The binder covered an edge strand of its target's β-sheet, the loop following that strand, and a neighbouring patch of hydrophobic and aromatic side chains. The target was a glyoxalase/bleomycin resistance protein/dioxygenase superfamily protein from Bacteroidota, and the binder a 91-residue minibinder. All structures and binding effects here were model predictions, so experiments might show something different.

Target sequence: MTFRYARHTTDLKRIEKFYTEIVGLQKLGSFEAHEEYDGIFLGIPGLDWHLEFTVSPEKPHSKFDEDDILVFYKDSPAELASMRSIIERHHIPFETPKNPYWSRYGLMISDPDGYKIMFALKHQS

Starting binder: GRIRLKNLGGFSDELLQRLAAQQLEFVAKASGTDEFADFELTFEVDEANGQNRLVVRVVQLKGKRSKFEHLMPLDFTDEQILAHVKNFNPQ

Computed backbone of the complex, before any changes:
Amino acid sequence: MTFRYARHTTDLKRIEKFYTEIVGLQKLGSFEAHEEYDGIFLGIPGLDWHLEFTVSPEKPHSKFDEDDILVFYKDSPAELASMRSIIERHHIPFETPKNPYWSRYGLMISDPDGYKIMFALKHQS
Amino acid sequence: GRIRLKNLGGFSDELLQRLAAQQLEFVAKASGTDEFADFELTFEVDEANGQNRLVVRVVQLKGKRSKFEHLMPLDFTDEQILAHVKNFNPQ
């Protein structure tokens, strides 16, 4: 099964920079002037999930809740520590999750549009 | 329809022909005919920030003149390249 998360935005370059330089995704593709949309695809080559961001002549009207979270699981404490170092080097402030469940599991930041991103360890047995 | 091929990255002729055929099939299904399918395919290796990537660009030469770009690791096989381009072509 393939999963795509698709979201409207205002600045594809800013979004691309954040998700590649901070989150560590790769640009998988892009398009211009497709049904009046420009867009980018971000993910990891060969995986069955990816993100899509688009820009159109109309501005985004979406709102988000502070509990609307994308979670990127890291495989080890060392990878999570590397993530922390990247975030700190880019001077991005860490945030406190509104749902206290998430306070125990990792690092929360906002992306350029204000959406919450969590980096966490997989819950182990 | 008409296809222009630009092989700037040393891709095999077999791969180029398979990608061109795949693109023609995609357009034929979307329009019901390939008579109006004019596009340019460019194949290259792109060096960025110390990373080399396979790049396939598709430029429609008629109509809305849409542009598409596909980026893949250098170690993708021909089958992985074909699948990637197919997955990220517009529906």
């Amino acid at each position: 099964m393939t999963f795509r998360y698709a979201r409207h935005t205002t600045d594809l370059k800013r979004i691309e920079k954040f998700y590649t330089e901070i989150v560590g995704l790769q640009k998988l593709g892009s398009f211009e002037a497709h049904e009046e949309y420009d867009g980018i695809f971000l993910g990891i080559p060969g995986l069955d999930w990816h993100l899509e961001f688009t820009v159109s002549p109309e501005k985004p009207h979406s709102k988000f809740d502070e509990d609307d979270i994308l979670v990127f699981y890291k495989d080890s404490p060392a990878e999570l520590a590397s993530m922390r170092s990247i975030i700190e080097r880019h001077h991005i402030p860490f945030e406190t999750p509104k749902n206290p469940y998430w306070s125990r599991y990792g690092l929360m930041i906002s992306d350029p549009d204000g959406y919450k991103i969590m980096f966490a360890l997989k819950h182990q047995s | 329809g008409r296809i222009r091929l630009k092989n700037l990255g040393g891709f095999s002729d077999e791969l180029l022909q398979r990608l061109a055929a795949q693109q023609l099939e995609f357009v034929a299904k979307a329009s019901g005919t390939d008579e109006f399918a004019d596009f340019e395919l460019t194949f290259e290796v792109d060096e960025a920030n110390g990373q080399n990537r396979l790049v396939v660009r598709v430029v429609q030469l008629k109509g809305k003149r849409s542009k598409f770009e596909h980026l893949m690791p250098l170690d993708f096989t021909d089958e992985q390249i074909l699948a990637h381009v197919k997955n990220f072509n517009p529906q």

The binder's fourth strand paired with the target's edge, with Lys67, Glu69 and Leu71 making backbone hydrogen bonds to target Glu32, Ser30 and Leu28, respectively. Its second helix and tail lay over the adjoining patch. Each variant was made from, and compared with, the best design so far, called the baseline.

The first variant changed lysine 67 to methionine, glutamate 69 to aspartate and leucine 71 to glutamine, and was expected to be a much weaker binder. The strand pairing survived, and Met67 rested against target Glu32. However, the shorter Asp69 lost the salt bridge to target Lys27 and the side-chain hydrogen bond to Ser30, while polar Gln71 gave up leucine's packing against Lys27 and Leu28. Either loss could have contributed.

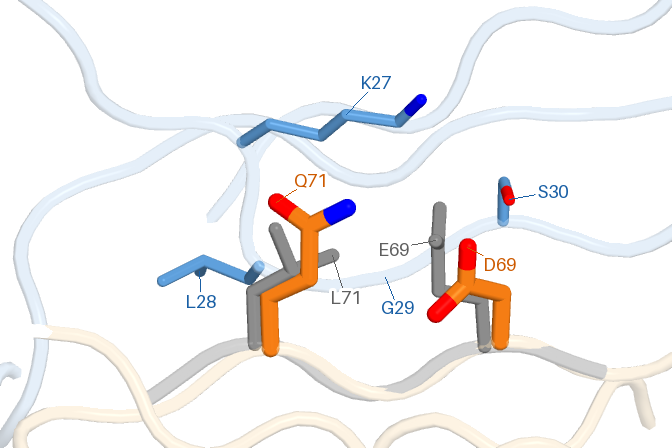
Glutamate 69 to aspartate and leucine 71 to glutamine beside target Lys27 through Ser30, with old side chains gray, new ones orange and target residues blue. Here and below, any dashes link polar atoms that lie close in one sampled model; the discussion ignores those that don't recur across predictions.

Changing leucine 71 to methionine was predicted to leave binding about the same. The flexible, still hydrophobic side chain kept target Lys27 and Leu28 and also reached Gly29. Along the strand, binder Lys67 gained packing against target Glu32, while Glu69 lost its salt bridge.

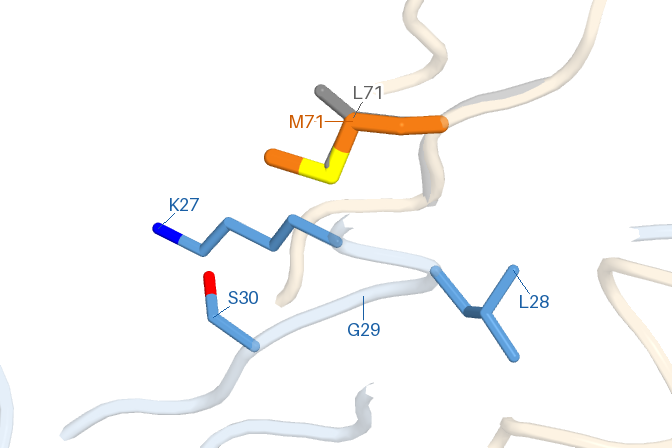
Leucine 71 to methionine, with target Lys27, Leu28, Gly29 and Ser30.

Phenylalanine 76 to histidine, in the loop after the fourth strand, was expected neither to help nor to hurt. The smaller, more polar ring let go of target Pro45, suggesting that this contact was dispensable. Elsewhere, binder Asn87 gained a backbone hydrogen bond to target Arg4, and binder Ser66 lost its bond to the backbone of target Ala33.

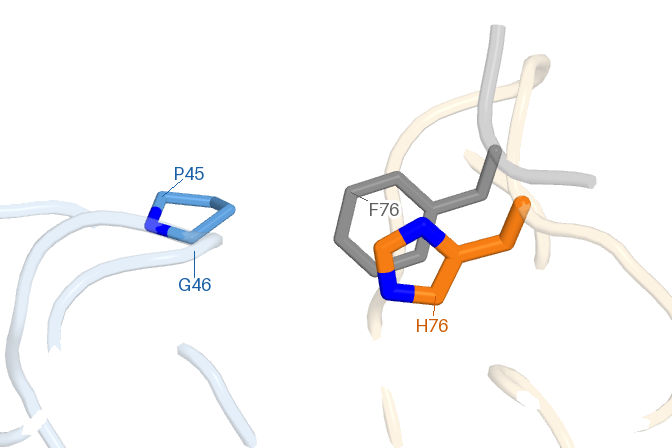
Phenylalanine 76 to histidine near target Pro45 and Gly46.

Little change in binding was predicted for lysine 67 to alanine. The backbone hydrogen bond to target Glu32 remained, although Ser66 again lost its bond to target Ala33. This strand position appeared to work mainly through its main chain.

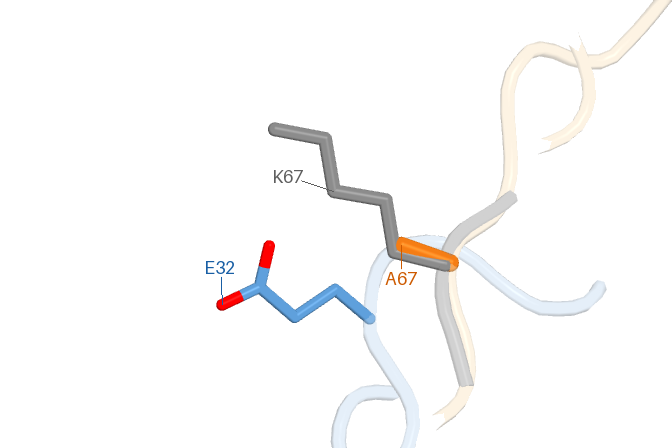
Lysine 67 to alanine opposite target Glu32.

Together, arginine 53 to histidine, lysine 64 to arginine and histidine 84 to methionine were predicted to impair binding. Position 53, on the third strand, had only grazed target Lys27, and Arg64 preserved a loop's salt bridge to target Glu35. In the second helix, Met84 still touched target Leu28 but could not donate histidine's hydrogen bond to its backbone. That was a plausible cause, though binder Leu71 also came away from target Lys27.

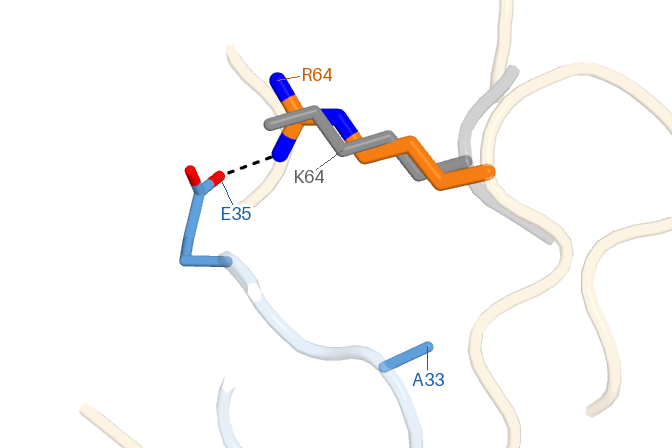
Lysine 64 to arginine, with target Ala33 and Glu35.

A variant combining phenylalanine 68 to lysine, glutamate 69 to threonine and histidine 84 to aspartate was expected to be a far weaker binder. It could not be placed reliably on the target, so its contacts were unknown. The substitutions removed the ring that had lain against target Phe31 and His34, the charge that had paired with Lys27, and the hydrogen-bond donor for Leu28. Their separate costs could not be distinguished.

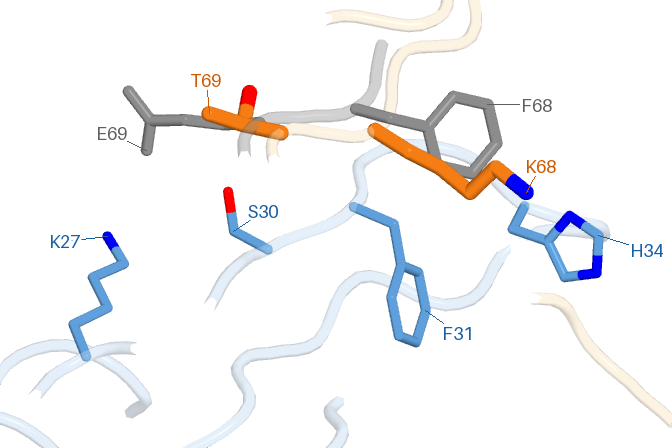
Glutamate 69 to threonine and phenylalanine 68 to lysine, with target Lys27, Ser30, Phe31 and His34.

Arginine 53 to phenylalanine, lysine 64 to asparagine, lysine 67 to asparagine and phenylalanine 76 to isoleucine were jointly expected to hurt. Phe53 gained packing against target Gln26, and Asn67 added a hydrogen bond to Glu32. Against that, neutral Asn64 lost the salt bridge to target Glu35, and Ile76 had no lasting contact with Pro45. The new contacts apparently did not repay the losses.

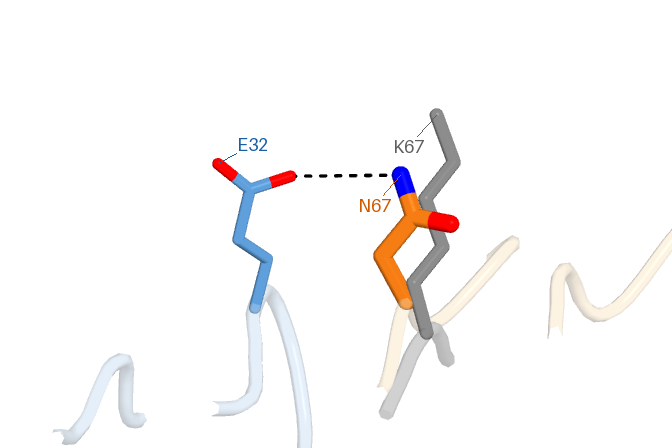
Lysine 67 to asparagine beside target Glu32.

On its own, histidine 84 to valine was predicted to impair binding severely. No dependable bound arrangement emerged. Histidine had both packed against target Leu28 and hydrogen-bonded to its backbone, whereas valine is short, has no side-chain donor and suits helices rather poorly. The histidine therefore seemed to anchor the second helix to the target.

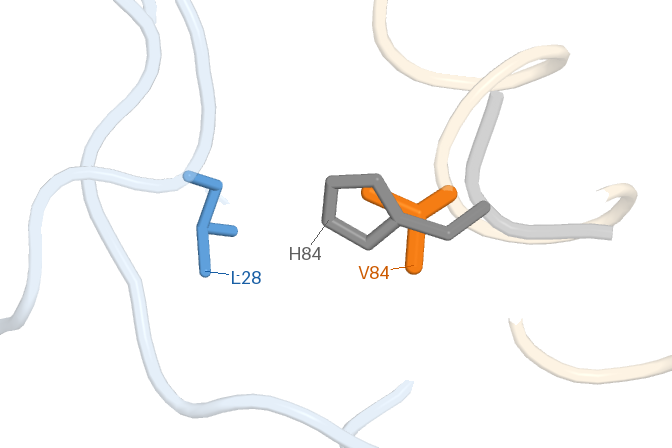
Histidine 84 to valine, with target Leu28.

Proline 73 to threonine was expected to hurt greatly. The binder's position on the target again became uncertain. Proline had sat against target Pro45, and its ring also restricts the backbone, so the substitution may have cost both a snug contact and the shape of the end of the fourth strand.

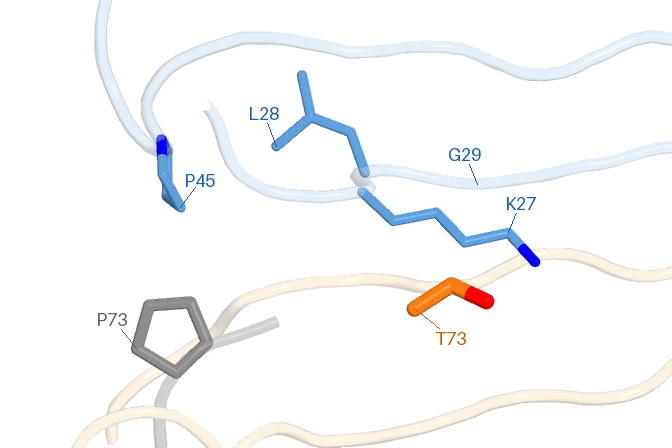
Proline 73 to threonine, laid onto the baseline's pose, with target Lys27, Leu28, Gly29 and Pro45.

With leucine 71 to phenylalanine, the design was expected to be a stronger binder, and it became the baseline. The ring spanned target Lys27, Leu28 and Gly29 while preserving the backbone pairing. Binder Lys67 gained packing against target Glu32, and Glu69 lost its salt bridge. Methionine had produced the same changes without benefit, so the contacts alone did not explain the gain. Perhaps a rigid, flat ring fitted better over the backbone that glycine leaves exposed.

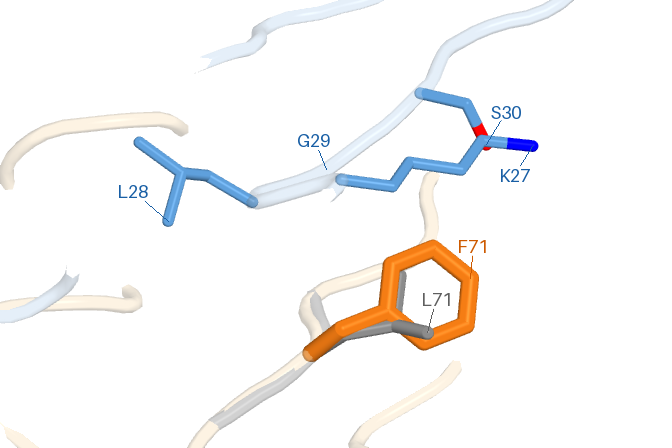
Leucine 71 to phenylalanine beside target Lys27 through Ser30.

In the binder's tail, phenylalanine 88 to tryptophan was predicted to impair binding. Phenylalanine had nestled among target Leu28, Phe41 and His50. Tryptophan kept His50 but shifted to Thr2, Asp48 and Trp49, as though too bulky for the original site. Binder Lys67 gained a salt bridge to target Glu32, while Ser66 lost its hydrogen bond.

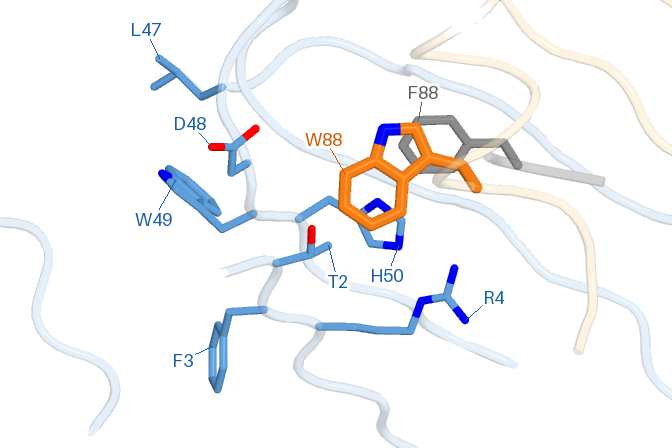
Phenylalanine 88 to tryptophan, with target Thr2 through Arg4 and Leu47 through His50.

A weaker binder was expected from arginine 53 to leucine, proline 90 to alanine and glutamine 91 to histidine. Position 53 made no persistent contact before or after. Ala90 lost proline's packing against target Phe31 and His34, which His91 took over while adding a hydrogen bond to target Glu52. Binder Ser66 lost its bond too. A tail loosened by removing proline was one possible explanation.

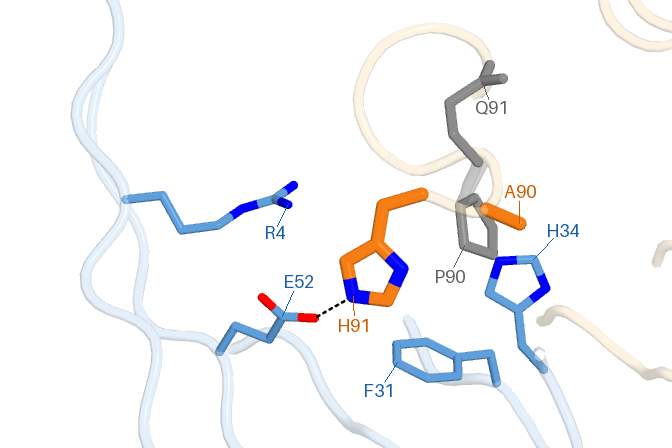
Glutamine 91 to histidine and proline 90 to alanine, with target Arg4, Phe31, His34 and Glu52.

Phenylalanine 71 to arginine, phenylalanine 76 to tyrosine and phenylalanine 88 to tyrosine left predicted binding essentially unchanged, and were not kept. Arg71 held the backbone pairing but packed only against target Lys27. Tyr76 exchanged Pro45 for a hydrogen bond to the backbone of target Gly46, and Tyr88 retained phenylalanine's partners. Binder Asn87 gained its bond to target Arg4 as Glu69 lost its side-chain bond to Ser30, so gains and losses may have cancelled.

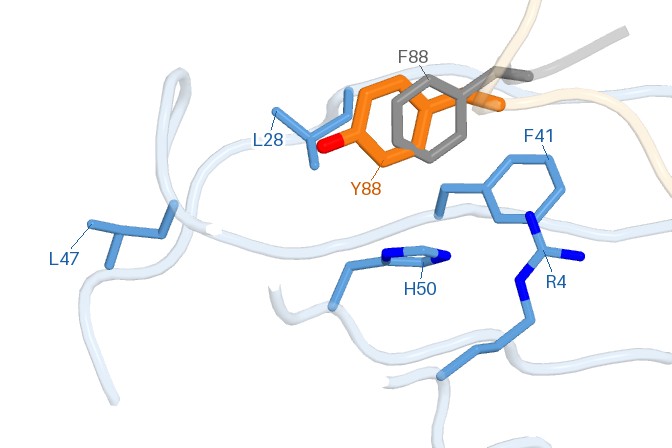
Phenylalanine 88 to tyrosine among target Arg4, Leu28, Phe41, Leu47 and His50.

The combination of serine 66 to threonine, phenylalanine 68 to valine, phenylalanine 71 to glutamate and proline 73 to isoleucine was predicted to impair binding sharply. There was no trustworthy complex to inspect. Replacing Pro73 had already been costly alone, and this variant also removed the rings covering target Phe31, His34 and Lys27 through Gly29.

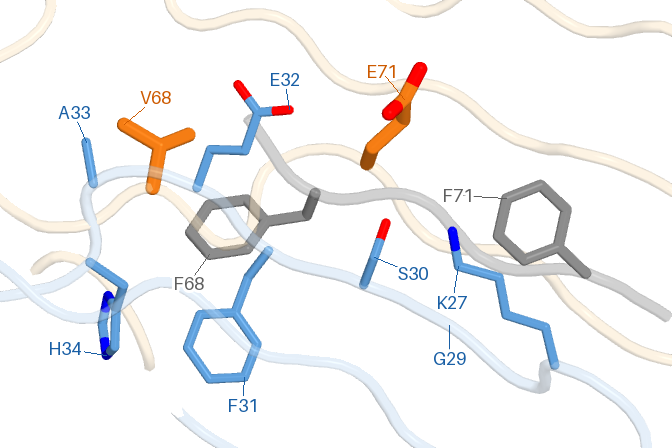
Phenylalanine 71 to glutamate and phenylalanine 68 to valine, laid onto the baseline's pose, with target Lys27 and Gly29 through His34.

Asparagine 49 to tyrosine, phenylalanine 68 to tyrosine and phenylalanine 88 to valine were predicted to improve binding, and all entered the baseline. Tyr49 reached from a loop to touch target Lys27 and hydrogen-bond to Glu16, where asparagine had made no stable contact. Tyr68 kept its ring packing and added a hydrogen bond to target His34. The smaller Val88 held Leu28 and Phe41 but released His50, perhaps letting the tail settle, since the backbones of binder Asn87 and Asn89 now bonded to target Arg4 and Pro90 reached Phe41. No single substitution could be credited.

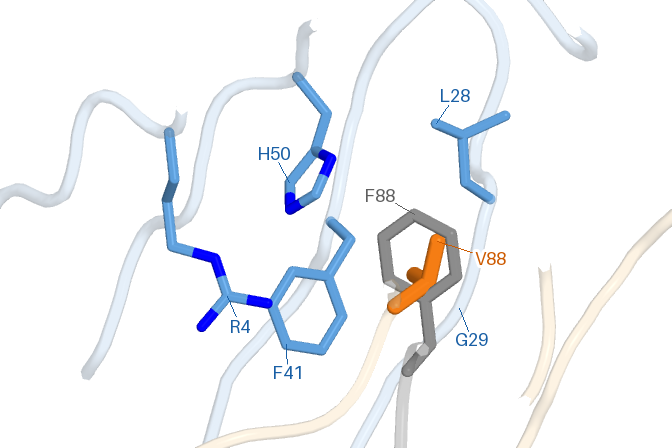
Phenylalanine 88 to valine, with target Arg4, Leu28, Gly29, Phe41 and His50.

Valine 27 to leucine, serine 31 to alanine, leucine 54 to threonine and valine 59 to glutamate were together expected to help, and were carried forward. None of these binder positions steadily touched the target before or after, so their contacts offered no explanation. Leucine and alanine favor helices and might have steadied the first helix, but the two third-strand substitutions could equally have mattered.

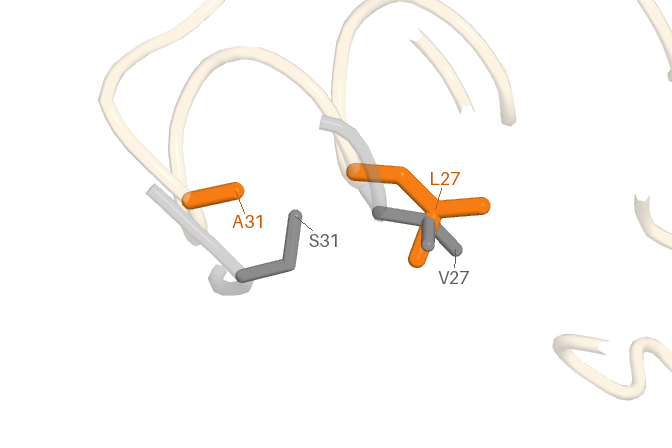
Serine 31 to alanine and valine 27 to leucine in the binder, with no target residue near enough to draw.

A variant carrying phenylalanine 71 to isoleucine, histidine 84 to methionine, asparagine 87 to glutamate and asparagine 89 to tyrosine was expected to be a much weaker binder. Positions 87 and 89 kept their backbone bonds to target Arg4. The losses clustered around target Leu28: Ile71 no longer reached neighbouring Gly29, Met84 lacked the hydrogen bond, and Val88 lost its packing there. Several small disruptions at one site may have added up.

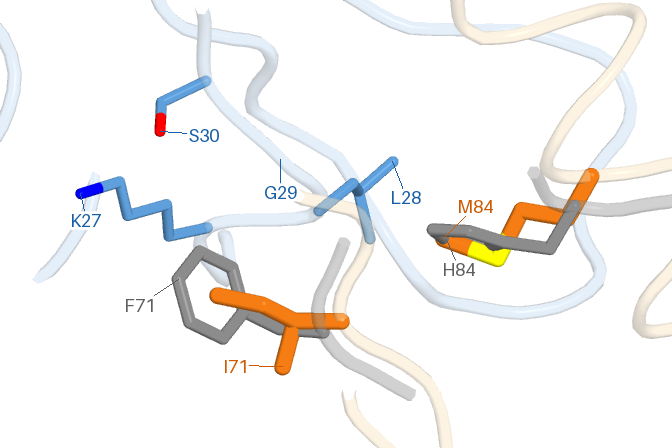
Phenylalanine 71 to isoleucine and histidine 84 to methionine beside target Lys27 through Ser30.

Changing tyrosine 68 to leucine was expected to hurt. Leucine still met target Phe31 but lost both packing and hydrogen bonding with His34, suggesting that this site preferred an aromatic ring. Binder Phe26 also parted from His34, and Tyr49 from target Thr20 and Gln26, which it had been touching in the baseline. A new salt bridge from Lys67 to target Glu32 did not compensate.

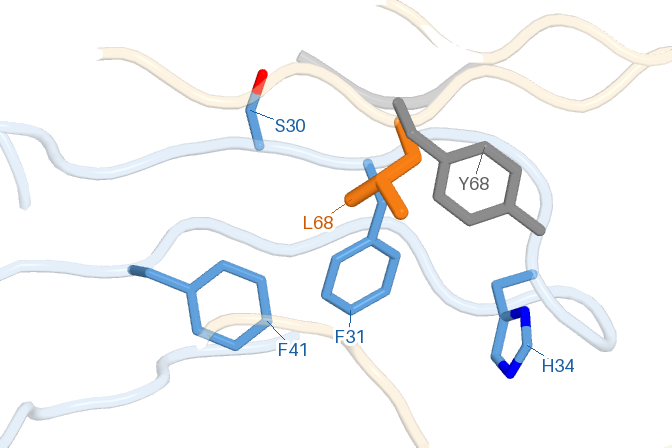
Tyrosine 68 to leucine, with target Ser30, Phe31, His34 and Phe41.

Lysine 67 to arginine was predicted to make no real difference, and the baseline stood. Arginine kept the backbone bond to target Glu32 and replaced packing there with a salt bridge, while binder Tyr49 lost target Thr20. A surface charge pair competes with water, which may be why it added so little.

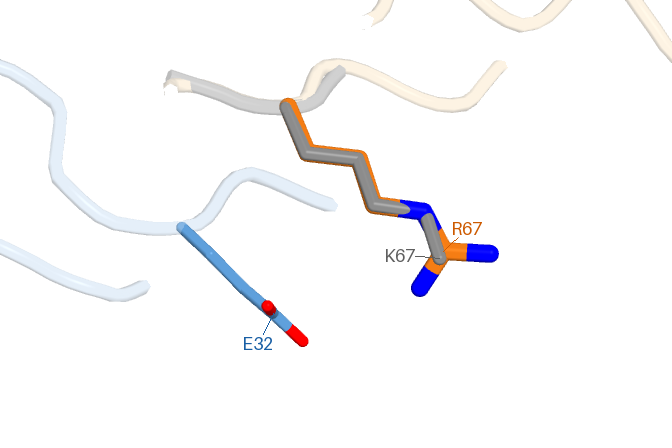
Lysine 67 to arginine opposite target Glu32.

The best design overall was expected to be a far stronger binder than the starting one, and its interface was modelled with confidence. It carried leucine 71 to phenylalanine; then asparagine 49 to tyrosine, phenylalanine 68 to tyrosine and phenylalanine 88 to valine; and then valine 27 to leucine, serine 31 to alanine, leucine 54 to threonine and valine 59 to glutamate.

Final binder: GRIRLKNLGGFSDELLQRLAAQQLEFLAKAAGTDEFADFELTFEVDEAYGQNRTVVRVEQLKGKRSKYEHFMPLDFTDEQILAHVKNVNPQ

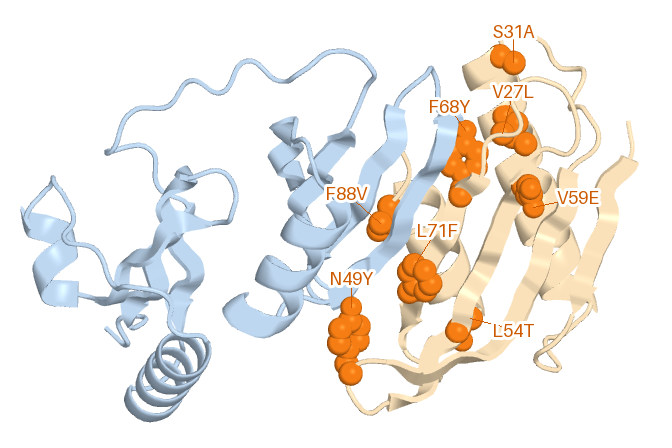
The final complex, with the target pale blue, the binder pale orange and side chains that differ from the start as orange spheres.

Against this target, the predictions favored a binder strand paired with the edge from Leu28 to Glu32 and carrying two aromatic side chains. Phenylalanine at binder position 71 covered target Lys27 through Gly29, although arginine was tolerated in one combination. A ring at 68, tyrosine in the best design, met target Phe31 and His34. Binder His84, bonded to the backbone of target Leu28, and Pro73, against target Pro45, were the clearest residues to preserve. Glu69 also seemed worth keeping for its bond to target Ser30, though it was never changed alone.

Around that core, the favored design had Tyr49 reaching toward target Thr20 and Gln26, a modest hydrophobic residue at 88 against Leu28 and Phe41, Pro90 on the aromatic patch, and backbone bonds to Arg4. Binder positions 67 and 76 were forgiving. The predictions argued against tryptophan at 88, an aliphatic residue at 68, replacing His84 or Pro73, and relying on an extra surface salt bridge to make up for lost packing.